Scientist: The target is an HTH arsR-type domain-containing protein, with this sequence: MSALHPDLAQMSVDKVLAALGHPIRLAVVRTLAAHGETYCGAIDTGASPSTMTTHWRILRESGVTSQRLDGRRHYMSLRRDDLDALCPGLLDAVLAAPTGDLSR

The starting minibinder is: SKEEKRVIIKLRKILSKILHKRRKIREEGPASEEDERELRRWLREAREIVDKYEDIEDRQFQLQRWVIRILS

This is the structural model for those sequences.
């Protein structure tokens, strides 16, 4: 029951790219980059709770985020050091992308 | 469409090779002539896909295109 996320050795660039390739998940990543560790319930994407459960899992299983439980609240953070080790420069490039211009 | 999904997956695999090789060079450098040749080839293949499929609006493809632009 302990591991909810892959070790660095289990992470793959392919899964990280797939996890980052959705507007909701990208918005979550930008929020975490700006604010650091954040309570999951404080992240407002406009999506239903059941939809967000899927997005939390995709981010966690890819290794993009880690999640810890504190009381009844789940807190998420970026695994920035692991992402930088696996994919040097990728996270910075993703965060530099224009929000509106990606749709073009 | 199924064609767009295949293109997105193909580009993602090429990008994965590029990023993995860049990681190995950073950790074990310097780059060999073969490493540089492989990176140039993969970037060229990625660029060709991006240019050929300009109309794909899928968000994953657009992110991959942006990343290719930054790494070029």
């Amino acid at each position: 029951m302990s591991a909810l996320h892959p070790d660095l050795a289990q992470m793959s660039v392919d899964k990280v790219l797939a996890a980052l390739g959705h507007p909701i998940r990208l918005a979550v990543v930008r929020t975490l980059a700006a604010h650091g560790e954040t309570y999951c319930g404080a992240i407002d994407t406009g999506a239903s709770p059941s939809t967000m459960t899927t997005h939390w899992r995709i981010l966690r299983e890819s290794g993009v985020t880690s999640q810890r439980l504190d009381g009844r609240r789940h807190y998420m953070s970026l695994r920035r050091d692991d992402l930088d080790a696996l994919c040097p420069g990728l996270l910075d490039a993703v965060l530099a992308a224009p929000t509106g211009d990606l749709s073009r | 469409s199924k064609e767009e999904k295949r293109v997105i997956i193909k580009l993602r695999k090429i990008l994965s090779k590029i990023l993995h090789k860049r990681r190995k060079i950073r950790e074990e450098g310097p780059a060999s002539e073969e490493d540089e040749r492989e990176l140039r080839r993969w970037l060229r293949e990625a660029r060709e896909i991006v240019d050929k499929y300009e109309d794909i609006e899928d968000r994953q493809f657009q992110l991959q295109r942006w990343v290719i632009r930054i790494l070029s």

All structures and effects on binding here come from computation, not from measurement.

What does R12M do in the binder's first helix?

Colleague: Predicted affinity falls. Binder R12 lies against target D14 and L17 and forms a salt bridge with D14. Methionine has no charge to keep that pairing, and the mutant cannot be placed confidently on the target.

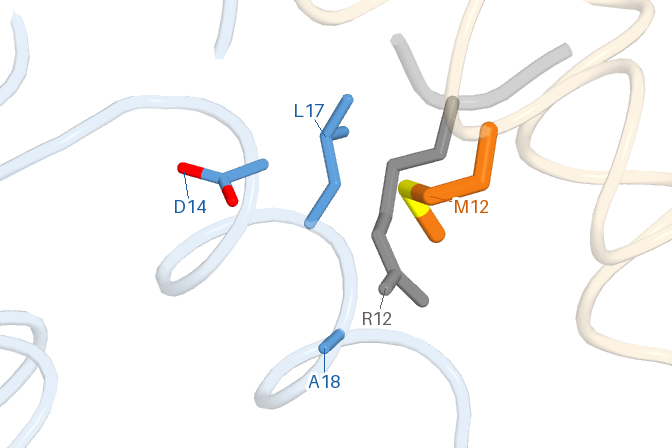
R12M beside target D14, L17 and A18, with the old side chain gray, the new one orange and target residues blue. Dashes in these pictures mark polar contacts in a single prediction; the discussion ignores those that don't recur across predictions.

Scientist: What about Q60F+L63W in helix 3?

Colleague: Predicted binding is reduced. Binder Q60 touches target G21, and L63 meets target L20 and V94. With two aromatics there, no reliable arrangement emerges. Crowding is plausible, though neither swap can be blamed individually.

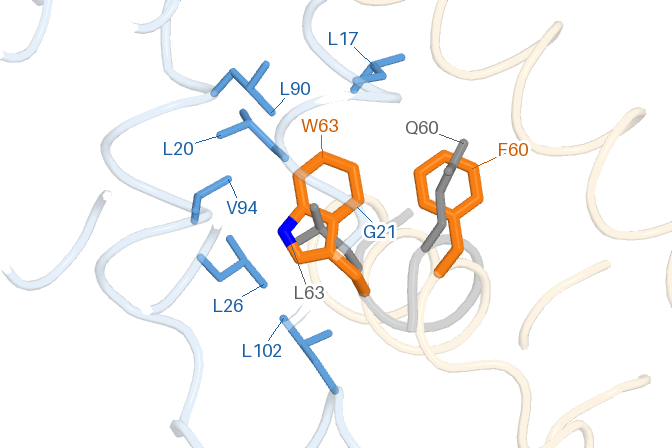
Q60F+L63W with target L17, L20, G21 and V94.

Scientist: And R59A, in the same helix?

Colleague: Predicted affinity rises sharply, and this becomes the parent sequence on which further swaps are made. Arginine contacts target P23 and L102, while alanine keeps only P23. A long, charged side chain probably fits poorly against these nonpolar residues.

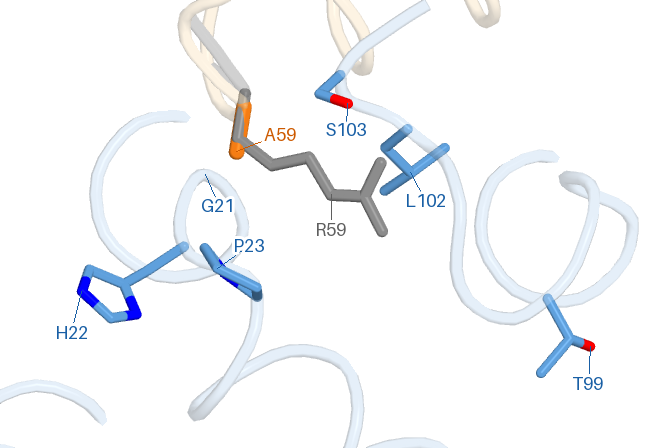
R59A near target G21, H22, P23 and L102.

Scientist: How does R12K fare on that background?

Colleague: It is predicted to be deleterious. Lysine keeps target L17 but loses A18 and the D14 salt bridge, so positive charge alone seems insufficient. Elsewhere, binder Q60 trades target G21 for a hydrogen bond to the L17 backbone, and binder L63 also reaches L17.

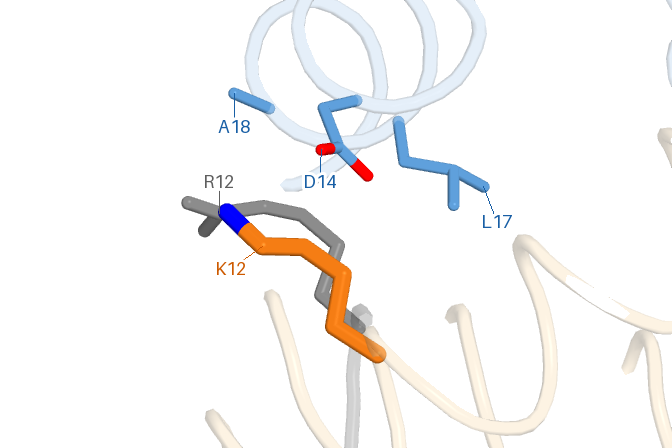
R12K with target D14, L17 and A18.

Scientist: What happens with W42L in helix 2?

Colleague: Predicted affinity increases, so L42 joins the parent sequence. Neither side chain has a consistent contact with the target. Binder Q60 gains a hydrogen bond to the backbone of target L17, but the contacts don't explain how the swap acts.

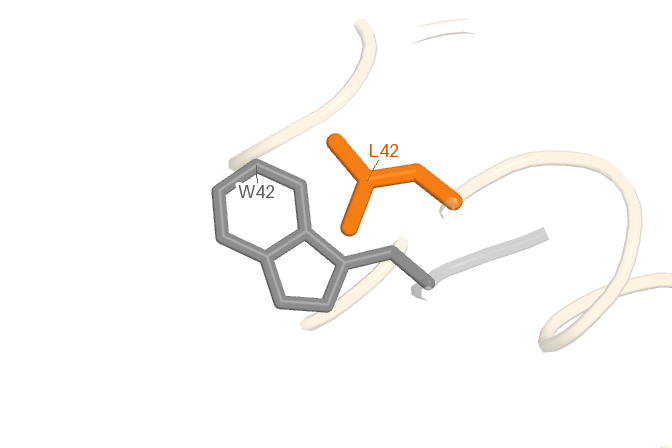
W42L, with no target residue close enough to draw.

Scientist: And R22K in helix 1?

Colleague: Predicted binding is essentially unchanged, and R22 stays. Arginine hydrogen-bonds to the backbone of target P88, which lysine only grazes, while binder R26 picks up target A85. That hydrogen bond may contribute little, or its loss may be offset.

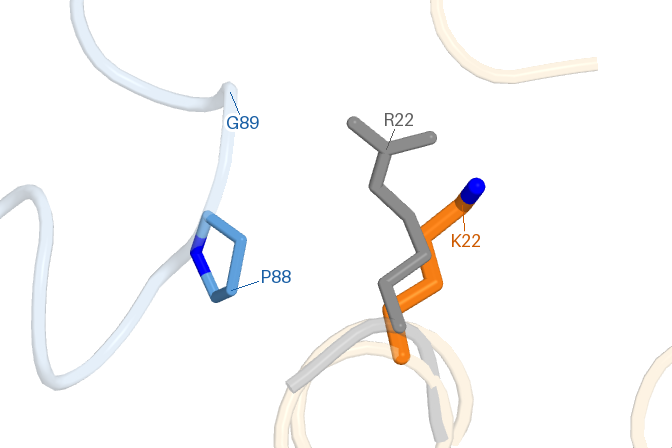
R22K next to target P88 and G89.

Scientist: What does L15M do in that helix?

Colleague: It brings a large predicted loss. Both side chains rest on target L17, and binder R26 even gains a salt bridge to target D84, so the contacts offer no clear cause. Branched leucine may simply fit better than flexible methionine.

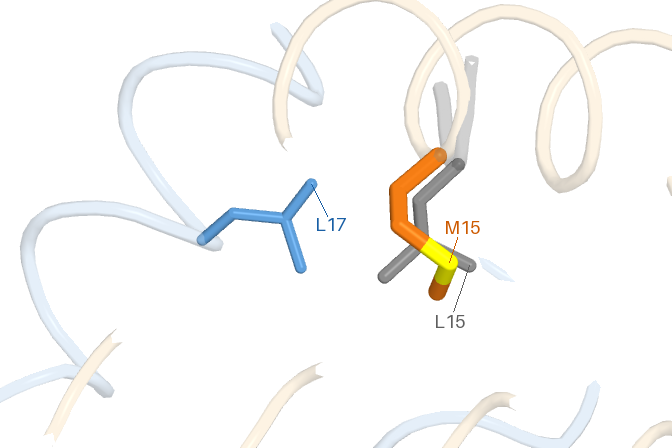
L15M against target L17.

Scientist: Back at position 12, how about R12N?

Colleague: Predicted affinity falls steeply. Asparagine still touches target L17, but is neutral and apparently too short to engage D14. Binder Q60 also loses its hydrogen bond to L17.

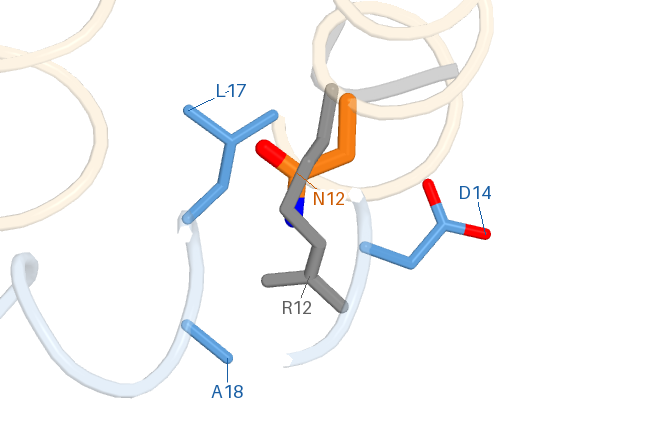
R12N alongside target D14, L17 and A18.

Scientist: What about R12K+W66I, spanning helices 1 and 3?

Colleague: Predicted binding is greatly reduced. K12 holds no steady contact. Binder W66 hydrogen-bonds to the backbone of target A93 and covers A96, A97 and P98, whereas isoleucine only touches A93 and V94. The binder shifts: its L15 and L19 leave target L17 and its S16 leaves V13, while its V67 and I70 meet target L17 and L90, respectively. R12K alone costs less on an earlier parent sequence, which suggests that losing tryptophan adds to the damage.

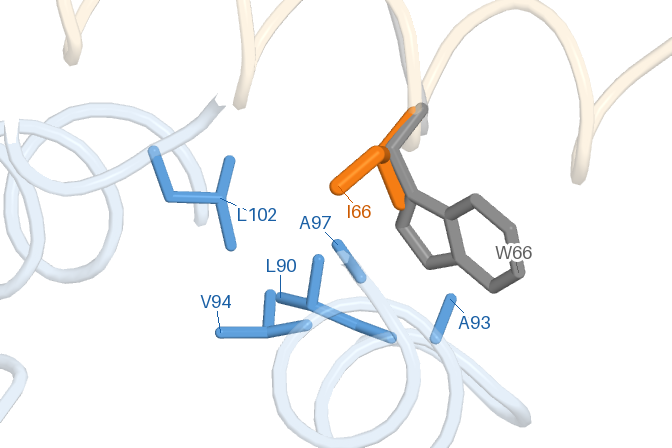
W66I with target L90, A93, V94 and A97, the old binder laid onto the new pose.

Scientist: And Q60M?

Colleague: Predicted affinity decreases sharply. In the current parent sequence, glutamine hydrogen-bonds to the backbones of target L17 and A18 and sits against G21. Methionine is similar in length but lacks the amide, and the mutant has no dependable binding position.

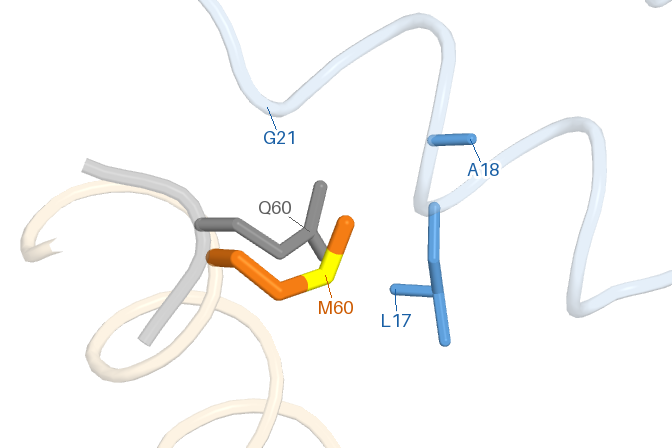
Q60M near target L17, A18 and G21.

Scientist: Further along helix 3, what does V67E do?

Colleague: It is predicted to be strongly deleterious. Valine nestles against target L90 and A93, and with glutamate the placement becomes uncertain. Burying a charge on that nonpolar surface is probably costly.

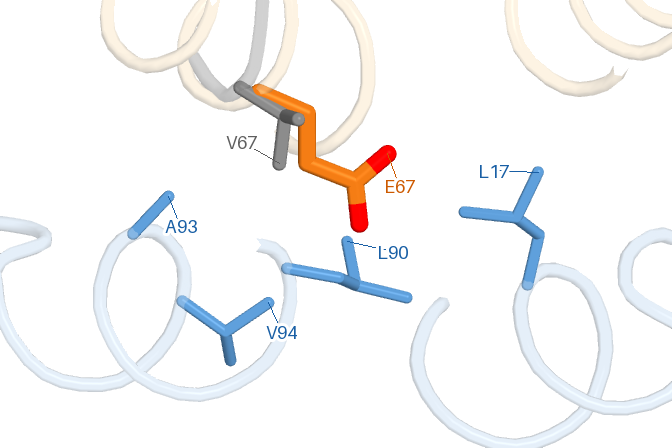
V67E laid onto the earlier design's pose, with target L17, L90, A93 and V94.

Scientist: How does R12V compare with the parent sequence?

Colleague: The predicted loss is large. Valine touches target D14 without a salt bridge and gives up L17. Binder R23 gains a backbone hydrogen bond to target L86, while binder Q60 loses its bond to L17. Taken with methionine, lysine and asparagine, this suggests the site suits arginine's combination of reach and a charged guanidinium group.

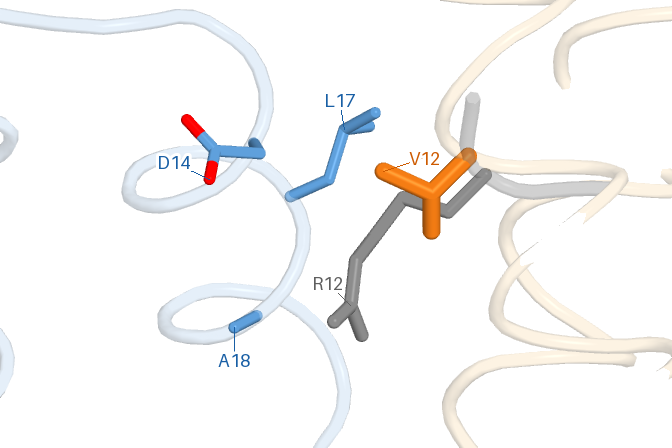
R12V beside target D14, L17 and A18.

Scientist: What about A59L?

Colleague: Predicted affinity falls a long way. Alanine only skims target G21, P23 and L102, while leucine presses against H22, P23 and L102. Since both leucine and arginine trail alanine, bulk is a likelier problem here than charge alone.

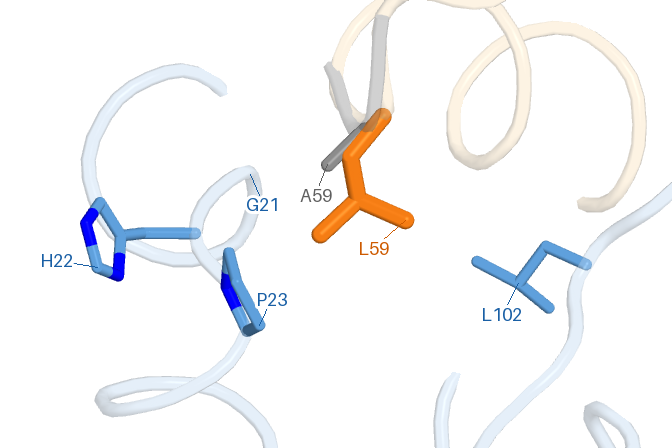
A59L among target G21, H22, P23 and L102.

Scientist: And next door, Q60L?

Colleague: Predicted binding is much reduced. Leucine's side chain cannot replace glutamine's hydrogen bonds to target L17 and A18, and no convincing complex forms in the prediction.

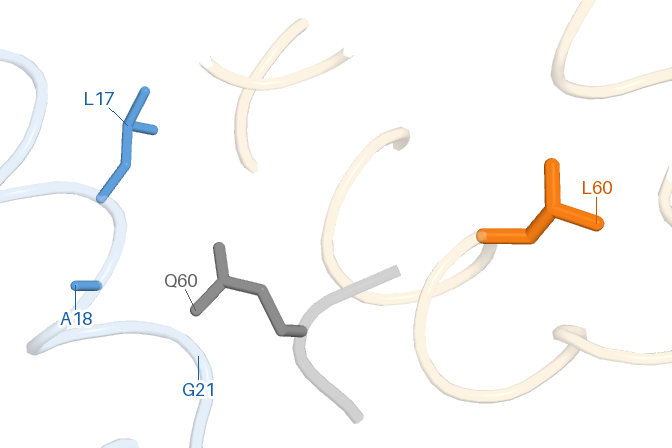
Q60L laid onto the earlier design's pose, with target L17, A18 and G21.

Scientist: What comes of Q60I+L63H?

Colleague: There is a large predicted loss, and the binder's position is unresolved. Isoleucine removes the same amide, and histidine puts a polar ring where leucine meets target L20 and V94. The single swaps at position 60 suggest that losing glutamine could suffice, so histidine's share is unknown.

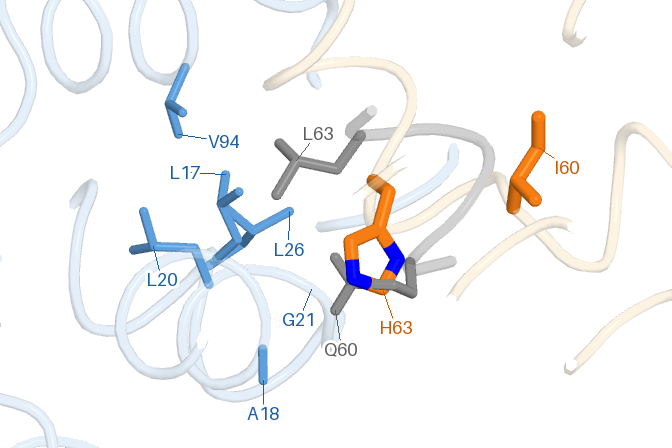
Q60I+L63H laid onto the earlier design's pose, with target L17, A18, L20, G21 and V94.

Scientist: How about I70Y, near the end of helix 3?

Colleague: It is predicted to be beneficial and enters the parent sequence. Isoleucine touches only target A93, while tyrosine spreads across D92, A93 and A96. Binder L71 also reaches target G89, although binder L63 loses V94. The broad ring probably covers this target helix more fully.

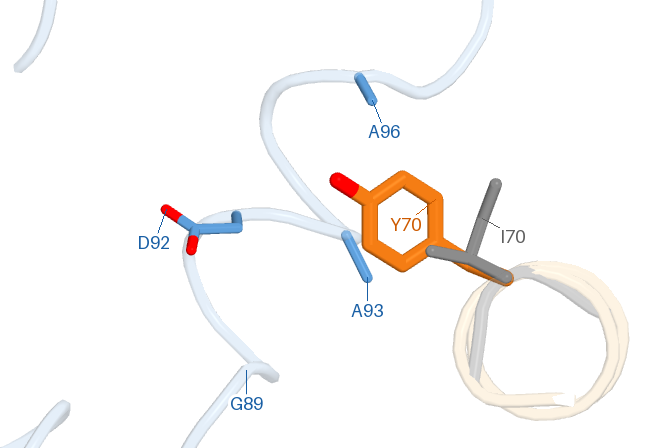
I70Y with target G89, D92, A93 and A96.

Scientist: And Y70L+L71R from there?

Colleague: Predicted affinity decreases greatly, with no trustworthy placement. Leucine removes the ring lying across target D92, A93 and A96, and arginine brings a charge to the position beside target G89. Either or both could be responsible.

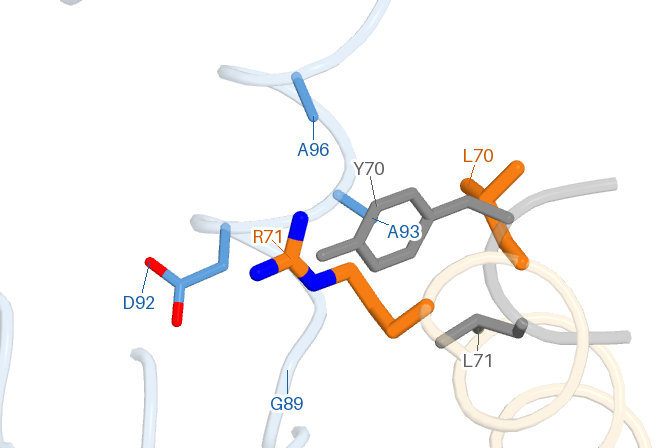
Y70L+L71R near target G89, D92, A93 and A96.

Scientist: What does L19F+R26L do in helix 1?

Colleague: Predicted binding is improved, and both swaps are kept. Phenylalanine retains target V13, C87 and L90 and exchanges L17 for P88. Binder L26 stays on target P88 but gives up arginine's contact with A85 and its backbone hydrogen bonds to D84 and A85. Binder R23 gains a hydrogen bond to the backbone of target L86. Binder Q62 and W66 add packing against target L102 and A93, respectively, while binder V67 leaves A93. Nonpolar packing around P88 may explain the gain, but the two swaps cannot be separated.

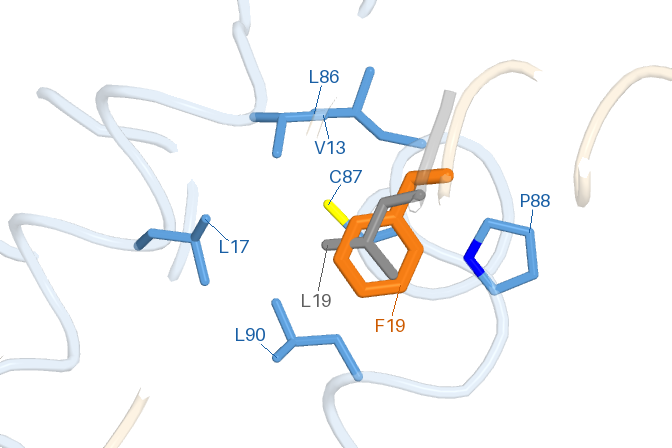
L19F among target V13, L17, C87, P88 and L90.

Scientist: Which design is best overall?

Colleague: The one carrying L19F+R26L+W42L+R59A+I70Y, which has a confidently modelled interface and a large predicted gain over the start: SKEEKRVIIKLRKILSKIFHKRRKILEEGPASEEDERELRRLLREAREIVDKYEDIEDAQFQLQRWVIRYLS

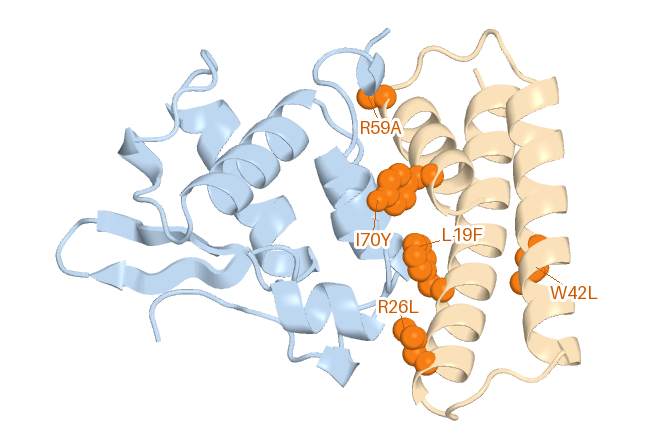
The whole final complex, with the target pale blue, the binder pale orange and side chains that differ from the start as orange spheres.

Scientist: So what does this target want from a binder?

Colleague: The predictions favor a largely nonpolar face on helices 1 and 3, with a few well-placed polar groups. On helix 1, that means arginine at 12 beside target D14, although its salt bridge is absent from the final model, and leucine at 15 against target L17. Binder F19 and L26 are favored as a pair around target P88, with binder R22 and R23 bonding to the nearby backbone.

On helix 3, they favor small alanine at 59 and glutamine at 60 for hydrogen bonding to the target backbone. Nonpolar binder L63 and V67 meet target L20 and L90, and aromatic W66 and Y70 cover the target around A93 and A96. Away from the interface, leucine is preferred to tryptophan at 42.

They argue against replacing binder R12 or Q60, and against methionine at 15, bulk at 59 or a negative charge at 67. Removing either aromatic on helix 3 also looks unfavorable, though for W66 that evidence comes only from a paired swap.